Editing a nanobody against a plasmid stabilization system protein

The target is a plasmid stabilization system protein from Sphingobacteriaceae.

Target sequence: MSHPISVSKTALETFETIRNQIRERLGKKAVEDFERNTIKILTLIQQSPYMYKETELNPNIRKGLIKKVSSVFYEIKSDRIEVLFFWDNRQEPML

Starting nanobody, numbered sequentially along the chain: QVQLQESGGGLVQAGGSLRLSCAASGNTFSILVMGWYRQAPGKEREFVAGINVLGIADYADSVKGRFTISRDNAKNTVYLQMNSLKPEDTAVYYCAVGPGATIRSRSDVDYWGQGTQVTVSS

Structure prediction before any mutation:
């Protein structure tokens, strides 16, 4: 069963924060790569929503990986897949 | 099946503006990128602009700074605001949607609209 992807306000804000950090450290090409890889992961999640494991602290939230750079946290709802937030893996351990 | 309904085309004087809309309906699973192509007489269909669910916009060089793409994810609708129109912008404009990172290649497009005519007179 395939549901549309919805991107929360928090997800947009955290995505933008990570994108700006990448731009500052690594420049425009790295930003373009990050953007492309993120959409690839969202496409995979839409095709196979259960492929990533539930997080230990919240069984409704799943964590996908965008290369080794960042993670996307999402929830499978009855009518959609909701992207909750993005996280920069190089700063702290994730949940 | 996805249905794409375009509107907003027409005749406009050079320097003028038009706003195109395209609403997607039906089985809209996996529409992650939406946008526009155009085809002028005697030319190949070319990419104009695209925007993904994260709000990241991409423009052909020929329209950058004059055209603005936006989308309403809840309505599966994409908009193209066309300002400072030139006779060279005259074409049939096609709504295009796809499941991937971009629609810059025609092979990335899953569904096409029927097209709406934009005519810019000098």
């Amino acid at each position: 069963m395939s549901h549309p992807i919805s991107v929360s306000k928090t997800a947009l804000e955290t995505f933008e924060t990570i994108r700006n950090q990448i731009r500052e450290r690594l420049g425009k090409k790295a930003v373009e790569d990050f953007e492309r890889n993120t959409i690839k992961i969202l496409t995979l999640i839409q095709q196979s929503p259960y492929m990533y494991k539930e997080t230990e602290l919240n069984p409704n939230i799943r964590k996908g990986l965008i290369k080794k750079v960042s993670s996307v946290f999402y929830e499978i709802k009855s009518d959609r897949i909701e992207v909750l937030f993005f996280w920069d893996n190089r700063q702290e351990p994730m949940l | 099946q996805v249905q794409l309904q375009e509107s907003g085309g027409g005749l406009v004087q050079a320097g003028g503006s038009l706003r195109l809309s395209c609403a997607a309906s039906g089985n809209t699973f996996s529409i992650l990128v939406m946008g526009w192509y155009r085809q002028a007489p005697g030319k190949e269909r070319e990419f104009v602009a695209g925007i993904n669910v994260l709000g990241i916009a991409d423009y052909a060089d020929s329209v950058k700074g004059r055209f603005t793409i936006s989308r309403d994810n809840a309505k599966n609708t994409v908009y193209l605001q066309m300002n400072s129109l030139k006779p060279e912008d005259t074409a049939v404009y096609y709504c295009a949607v796809g499941p991937g990172a971009t629609i810059r290649s025609r092979s990335d497009v899953d569904y096409w609209g029927q097209g709406t005519q934009v005519t810019v007179s000098s």

All structures and binding outcomes here are computed predictions, not measurements.

1. Is predicted binding lost with L to K at position 54? Yes, it declines sharply, and the starting design remains the incumbent. L54, in the nanobody's CDR2 loop, rests against two aromatic target residues, F15 on a helix and F86 on a strand. With lysine there, the nanobody cannot be placed reliably, probably because a charged tip suits these oily rings poorly.

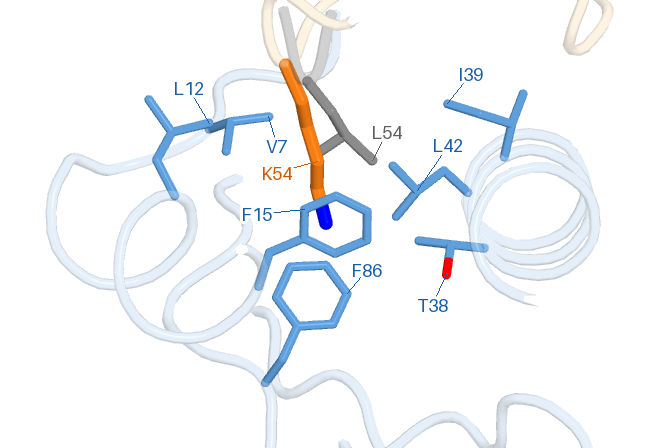
L to K at position 54, overlaid on the earlier pose, with the old side chain gray, the new one orange and target residues including F15 and F86 blue. Only one of the repeated predictions is pictured each time, with dashes for its possible hydrogen bonds; the description keeps to bonds found in a majority of the models.

2. Is a variant with S to Y at position 30, L to I at position 54 and I to Y at position 56 predicted to bind better, worse or the same as the incumbent? Much worse, so it is dropped. S30 in CDR1 has no consistent partner, but L54 meets target F15 and F86, and its CDR2 neighbor I56 meets target F15 and E35. The variant has no dependable binding position. Disturbed packing around F15 is a plausible cause, though no single edit can be blamed.

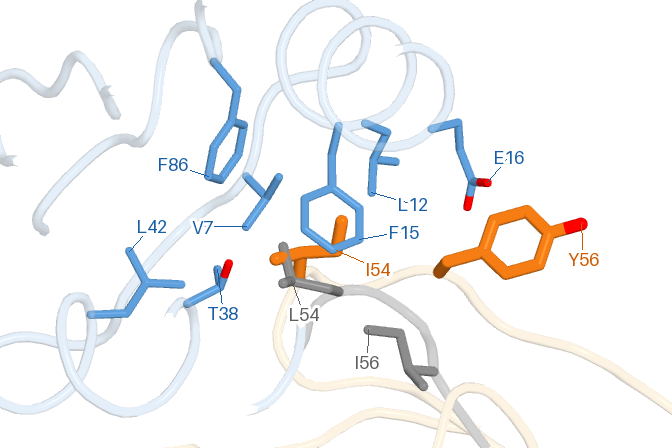
L to I at position 54 and I to Y at position 56, near target L12, F15 and F86.

3. What does F to L at position 29 do to binding? It strengthens predicted binding, and the variant becomes the incumbent. This CDR1 edit trades an aromatic ring for a smaller hydrophobic side chain. Neither residue stays in touch with the target, so direct contacts at this position don't explain the gain.

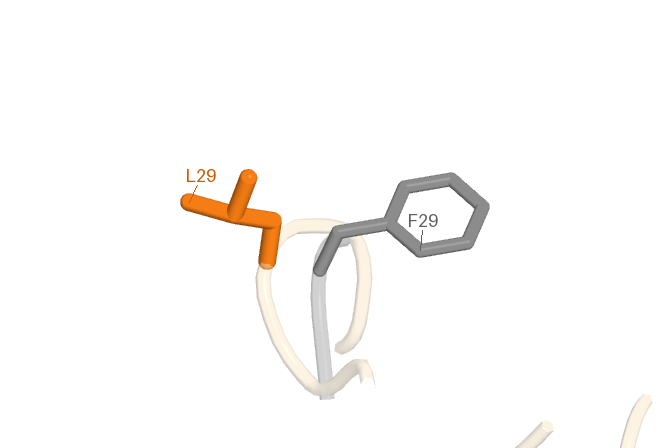
F to L at position 29, with the old nanobody overlaid on the new pose and no target residue close enough to draw.

4. Is predicted binding lost with L to M at position 32, L to V at position 54 and I to H at position 56? Yes, it falls steeply, and the incumbent stays. Before the edits, L32 in CDR1 leans on target I5. L54 sits against target L12, F15 and F86, with a backbone hydrogen bond to R19, while I56 covers target F15, E35, T38 and I39. Afterward, no convincing complex forms. A shorter valine and a more polar histidine could both loosen the fit, but the three edits can't be separated.

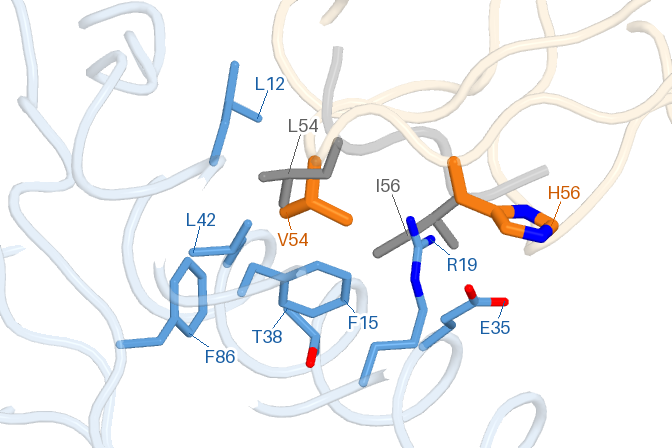
L to V at position 54 and I to H at position 56, among target L12, F15, E35 and F86.

5. Does I to Y at position 56 leave modelled binding better, worse or the same? Far worse, so isoleucine stays. I56 fits against the target's helical residues F15, E35, T38 and I39, and tyrosine alone is enough to make the docking uncertain. The site seems to want a particular nonpolar shape, which a bulky, hydroxyl-tipped ring may not match.

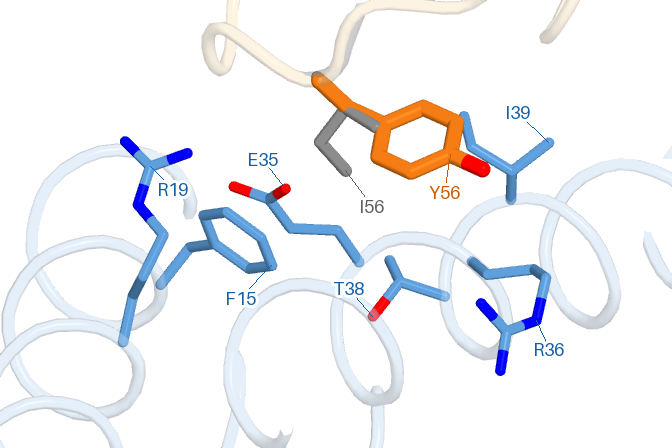
I to Y at position 56, overlaid on the earlier pose beside target F15, E35, T38 and I39.

6. What does L to T at position 54 do to binding? It greatly weakens predicted binding and is discarded. Leucine's contacts with target L12, F15 and F86 give way to an unreliable placement. Threonine is shorter, branches close to the backbone and carries a hydroxyl, so it probably lacks both the reach and the oiliness for this patch.

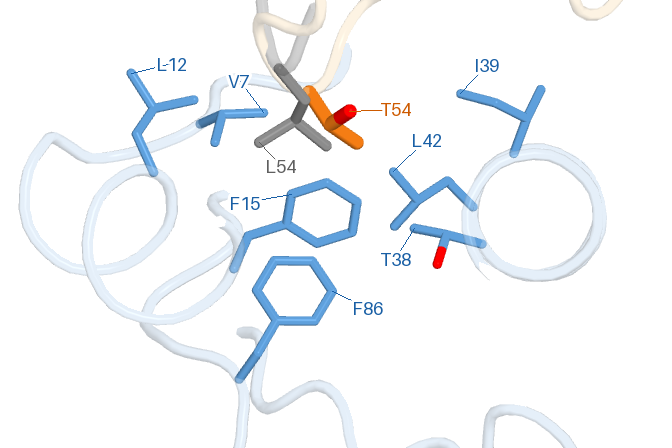
L to T at position 54, with target L12, F15, L42 and F86.

7. Is predicted binding lost with L to R at position 54? Yes, by a wide margin, and the incumbent holds. Arginine has ample length to reach target L12, F15 and F86, yet no trustworthy arrangement emerges. As with lysine, the likely cost is taking a charge out of water and putting it among hydrocarbons.

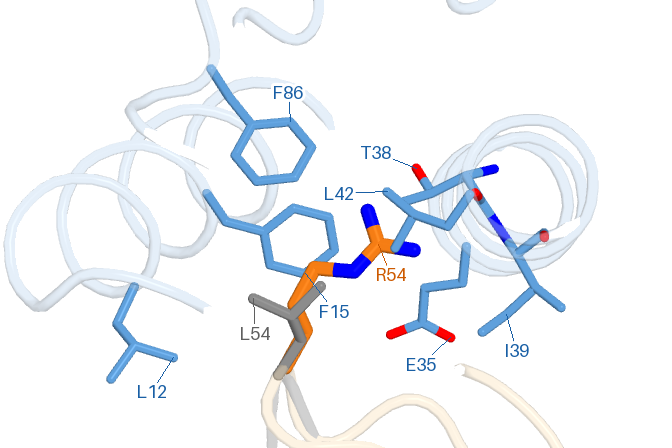
L to R at position 54, overlaid on the earlier pose near target L12, F15, E35 and F86.

8. With I to D at position 56, is binding expected to be better, worse or the same? Much worse, and the edit is dropped. The nanobody loses its well-defined position on the target. Aspartate removes most of the nonpolar surface that meets target F15 and I39, and its negative charge may also repel target E35.

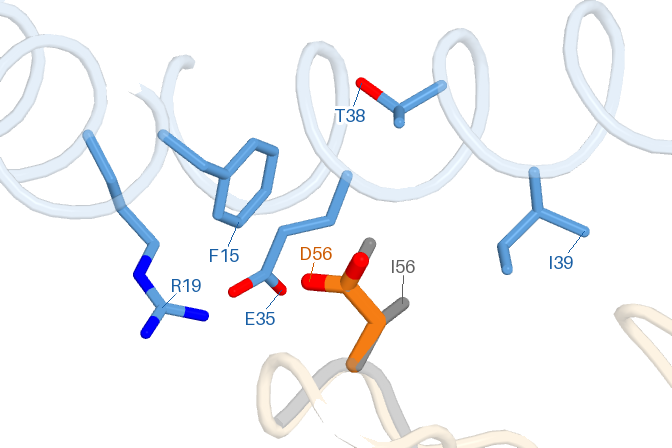
I to D at position 56, overlaid on the earlier pose with target F15, R19, E35 and I39.

9. What does I to T at position 56 do to binding? It weakens modelled binding severely, so I56 remains. Threonine is uncharged and branches like isoleucine, yet the fit against target F15, E35, T38 and I39 is no longer predicted with confidence. Branching alone is apparently not enough, and size and hydrophobicity probably matter too.

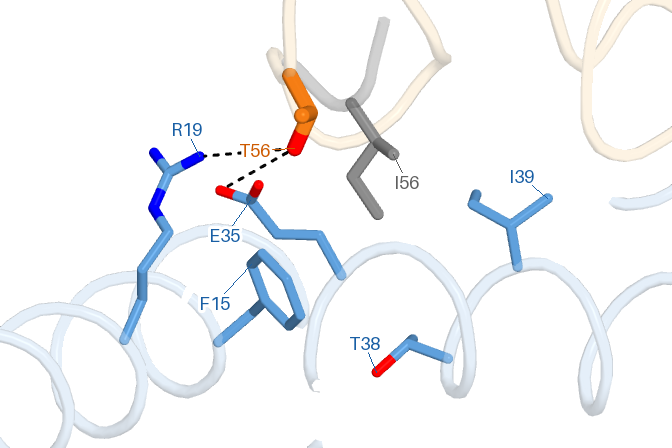
I to T at position 56, beside target F15, E35, T38 and I39.

10. Is predicted binding lost with S to N at position 30, N to L at position 52 and G to T at position 100? No, it's gained, and all three edits carry forward. N30 now rests on P4 in a target loop, where serine had no regular partner. In CDR2, N52 only grazed target I39, and the oilier L52 brushes both I39 and L42. In CDR3, T100 turns glycine's faint touch on target Q46 into firmer packing. Any of these could contribute.

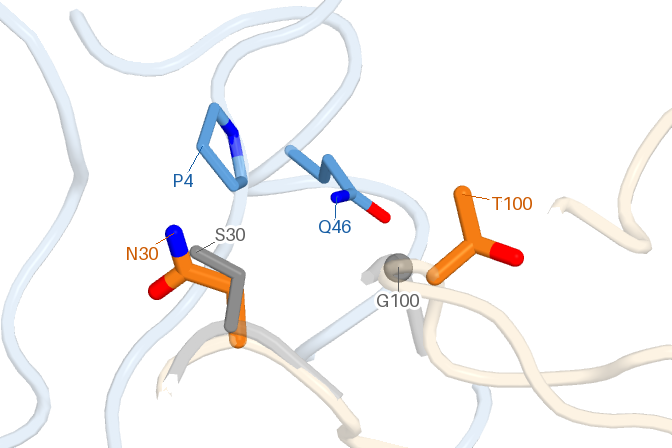
G to T at position 100 and S to N at position 30, with target Q46 and P4.

11. Is T to D at position 102 better, worse or the same for predicted binding? Better, giving a new incumbent. Neither residue at this CDR3 position holds a lasting contact with the target. Nearby, though, the nanobody's I103 settles onto target I39, while T100 loses its packing against target Q46. The aspartate may act indirectly, shifting the loop toward a hydrophobic pairing.

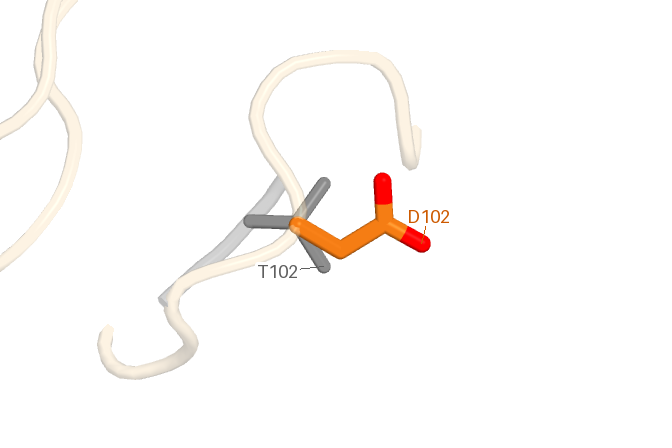
T to D at position 102, with no target residue near enough to show.

12. What does L to K at position 54 do to binding in the updated incumbent? It again weakens predicted binding drastically and is rejected. Leucine still lies against target F15 and F86, and lysine again leaves the docking unresolved. The gains elsewhere do not appear to compensate for disrupting this patch.

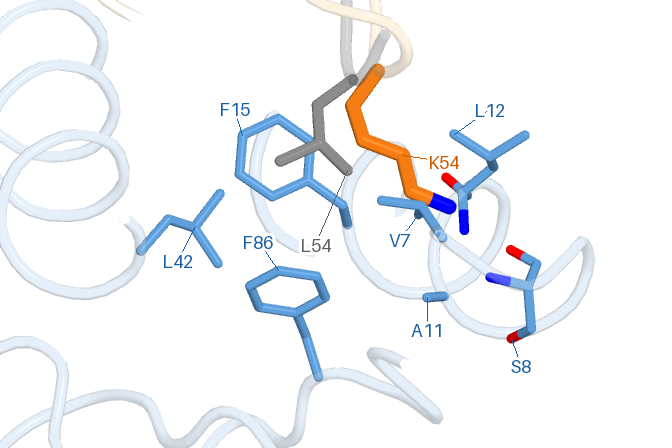
L to K at position 54, overlaid on the earlier pose near target A11, L12, F15 and F86.

13. Is predicted binding lost with L to Q at position 52? Yes, it declines a great deal, so L52 is kept. Leucine only skims target I39 and L42, whereas glutamine presses more firmly on I39. However, the touch on L42 disappears, as does a backbone hydrogen bond from the nanobody's G55 to target R19. A polar amide here may unsettle CDR2, so a closer contact need not be a better one.

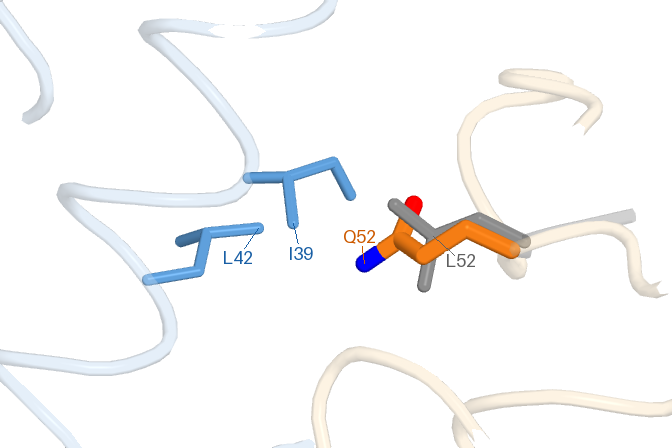
L to Q at position 52, next to target I39 and L42.

14. Does P to R at position 99 make computed binding better, worse or the same? Better, and R99 joins the incumbent. This CDR3 position makes a backbone hydrogen bond to target Q46 both before and after the edit. The new contact is over in CDR1, where L29 meets S6 on a target strand. Removing proline's rigid ring may let the nanobody settle differently, but the local contacts don't explain the gain.

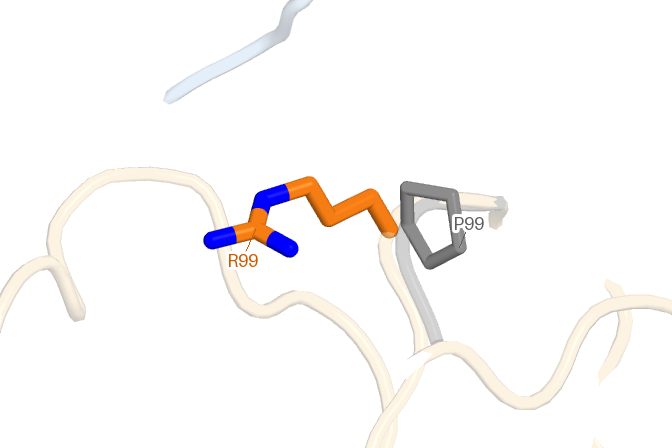
P to R at position 99, with no target residue close enough to draw.

15. What do N to D at position 30, L to Y at position 52 and L to I at position 54 do to binding? They weaken predicted binding greatly, and none is kept. D30 retains target P4 but loses the contact N30 now has with I5, and Y52 presses on target I39. I54 meets target V7 and L12, giving up F15 and F86. Elsewhere, A101 gains target T43, but L29 leaves target S6 and R80, and I103 leaves target I39. Losing the aromatic partners is a plausible cause, though this round doesn't isolate it.

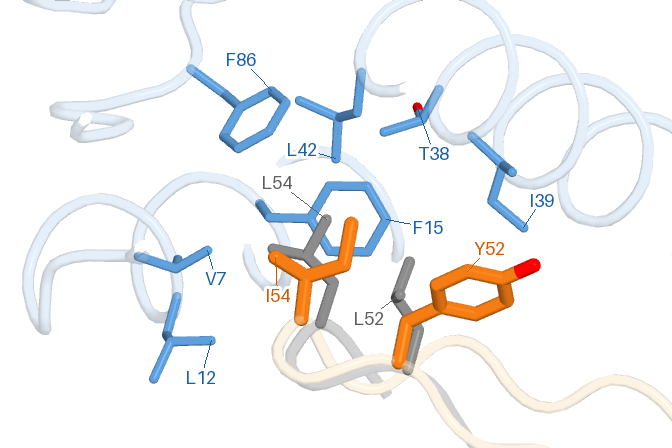
L to I at position 54 and L to Y at position 52, among target V7, L12, F15 and I39.

16. Is predicted binding lost with L to I at position 54, G to V at position 55 and I to V at position 56? Yes, it drops heavily, and the incumbent stands. I54 keeps target F15 but loses L12 and F86, V55 preserves the backbone hydrogen bond to target R19, and V56 no longer reaches target T38. A101 gains a backbone hydrogen bond to target Q46, while I103 slips off target I39. All three new residues are hydrophobic, which suggests that shape matters as well as oiliness.

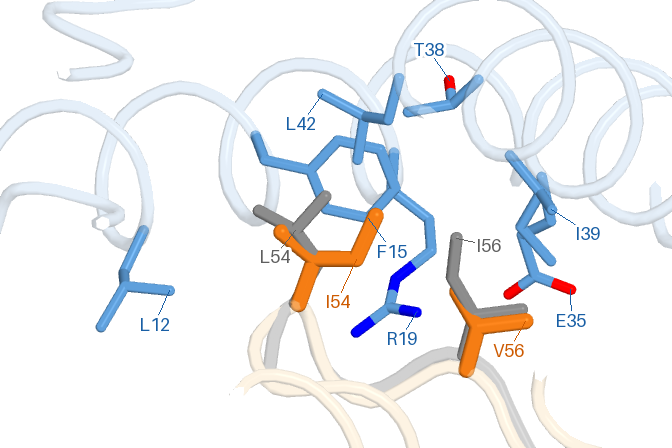
L to I at position 54 and I to V at position 56, with target L12, F15, E35, T38 and I39.

The best design is the incumbent from round 14, which is predicted to bind far better than the start and has a confidently modelled interface. Its new residues are L29, N30, L52, R99, T100 and D102.

Final sequence: QVQLQESGGGLVQAGGSLRLSCAASGNTLNILVMGWYRQAPGKEREFVAGILVLGIADYADSVKGRFTISRDNAKNTVYLQMNSLKPEDTAVYYCAVGRTADIRSRSDVDYWGQGTQVTVSS

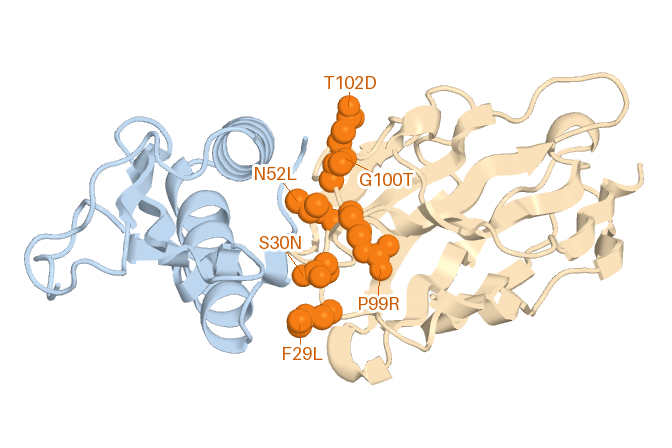
The whole final complex, with the target pale blue, the nanobody pale orange and side chains that differ from the start as orange spheres.

So what does this target want? Above all, the predictions favor a closely fitted hydrophobic CDR2: leucine at position 54 against target L12, F15 and F86, and isoleucine at position 56 against target F15, E35, T38 and I39. Between them, the G55 backbone bonds to target R19. At position 52 they favor leucine over glutamine, despite its light touch.

Around that core, CDR1 and CDR2 add mostly nonpolar support: L29 on target S6 and R80, the polar N30 on P4 and I5, L32 on I5, and V53 on V7. CDR3 supplies I103 on target I39 and a backbone hydrogen bond from R99 to target Q46. The predictions also favor arginine over proline at position 99 and aspartate over threonine at position 102, perhaps through loop shape.

They disfavor charged or small polar residues at positions 54 and 56, and tyrosine at 56. Even conservative swaps there fare badly, though these appear only alongside other edits. Every predicted gain leaves L54 and I56 intact and adjusts the positions around them.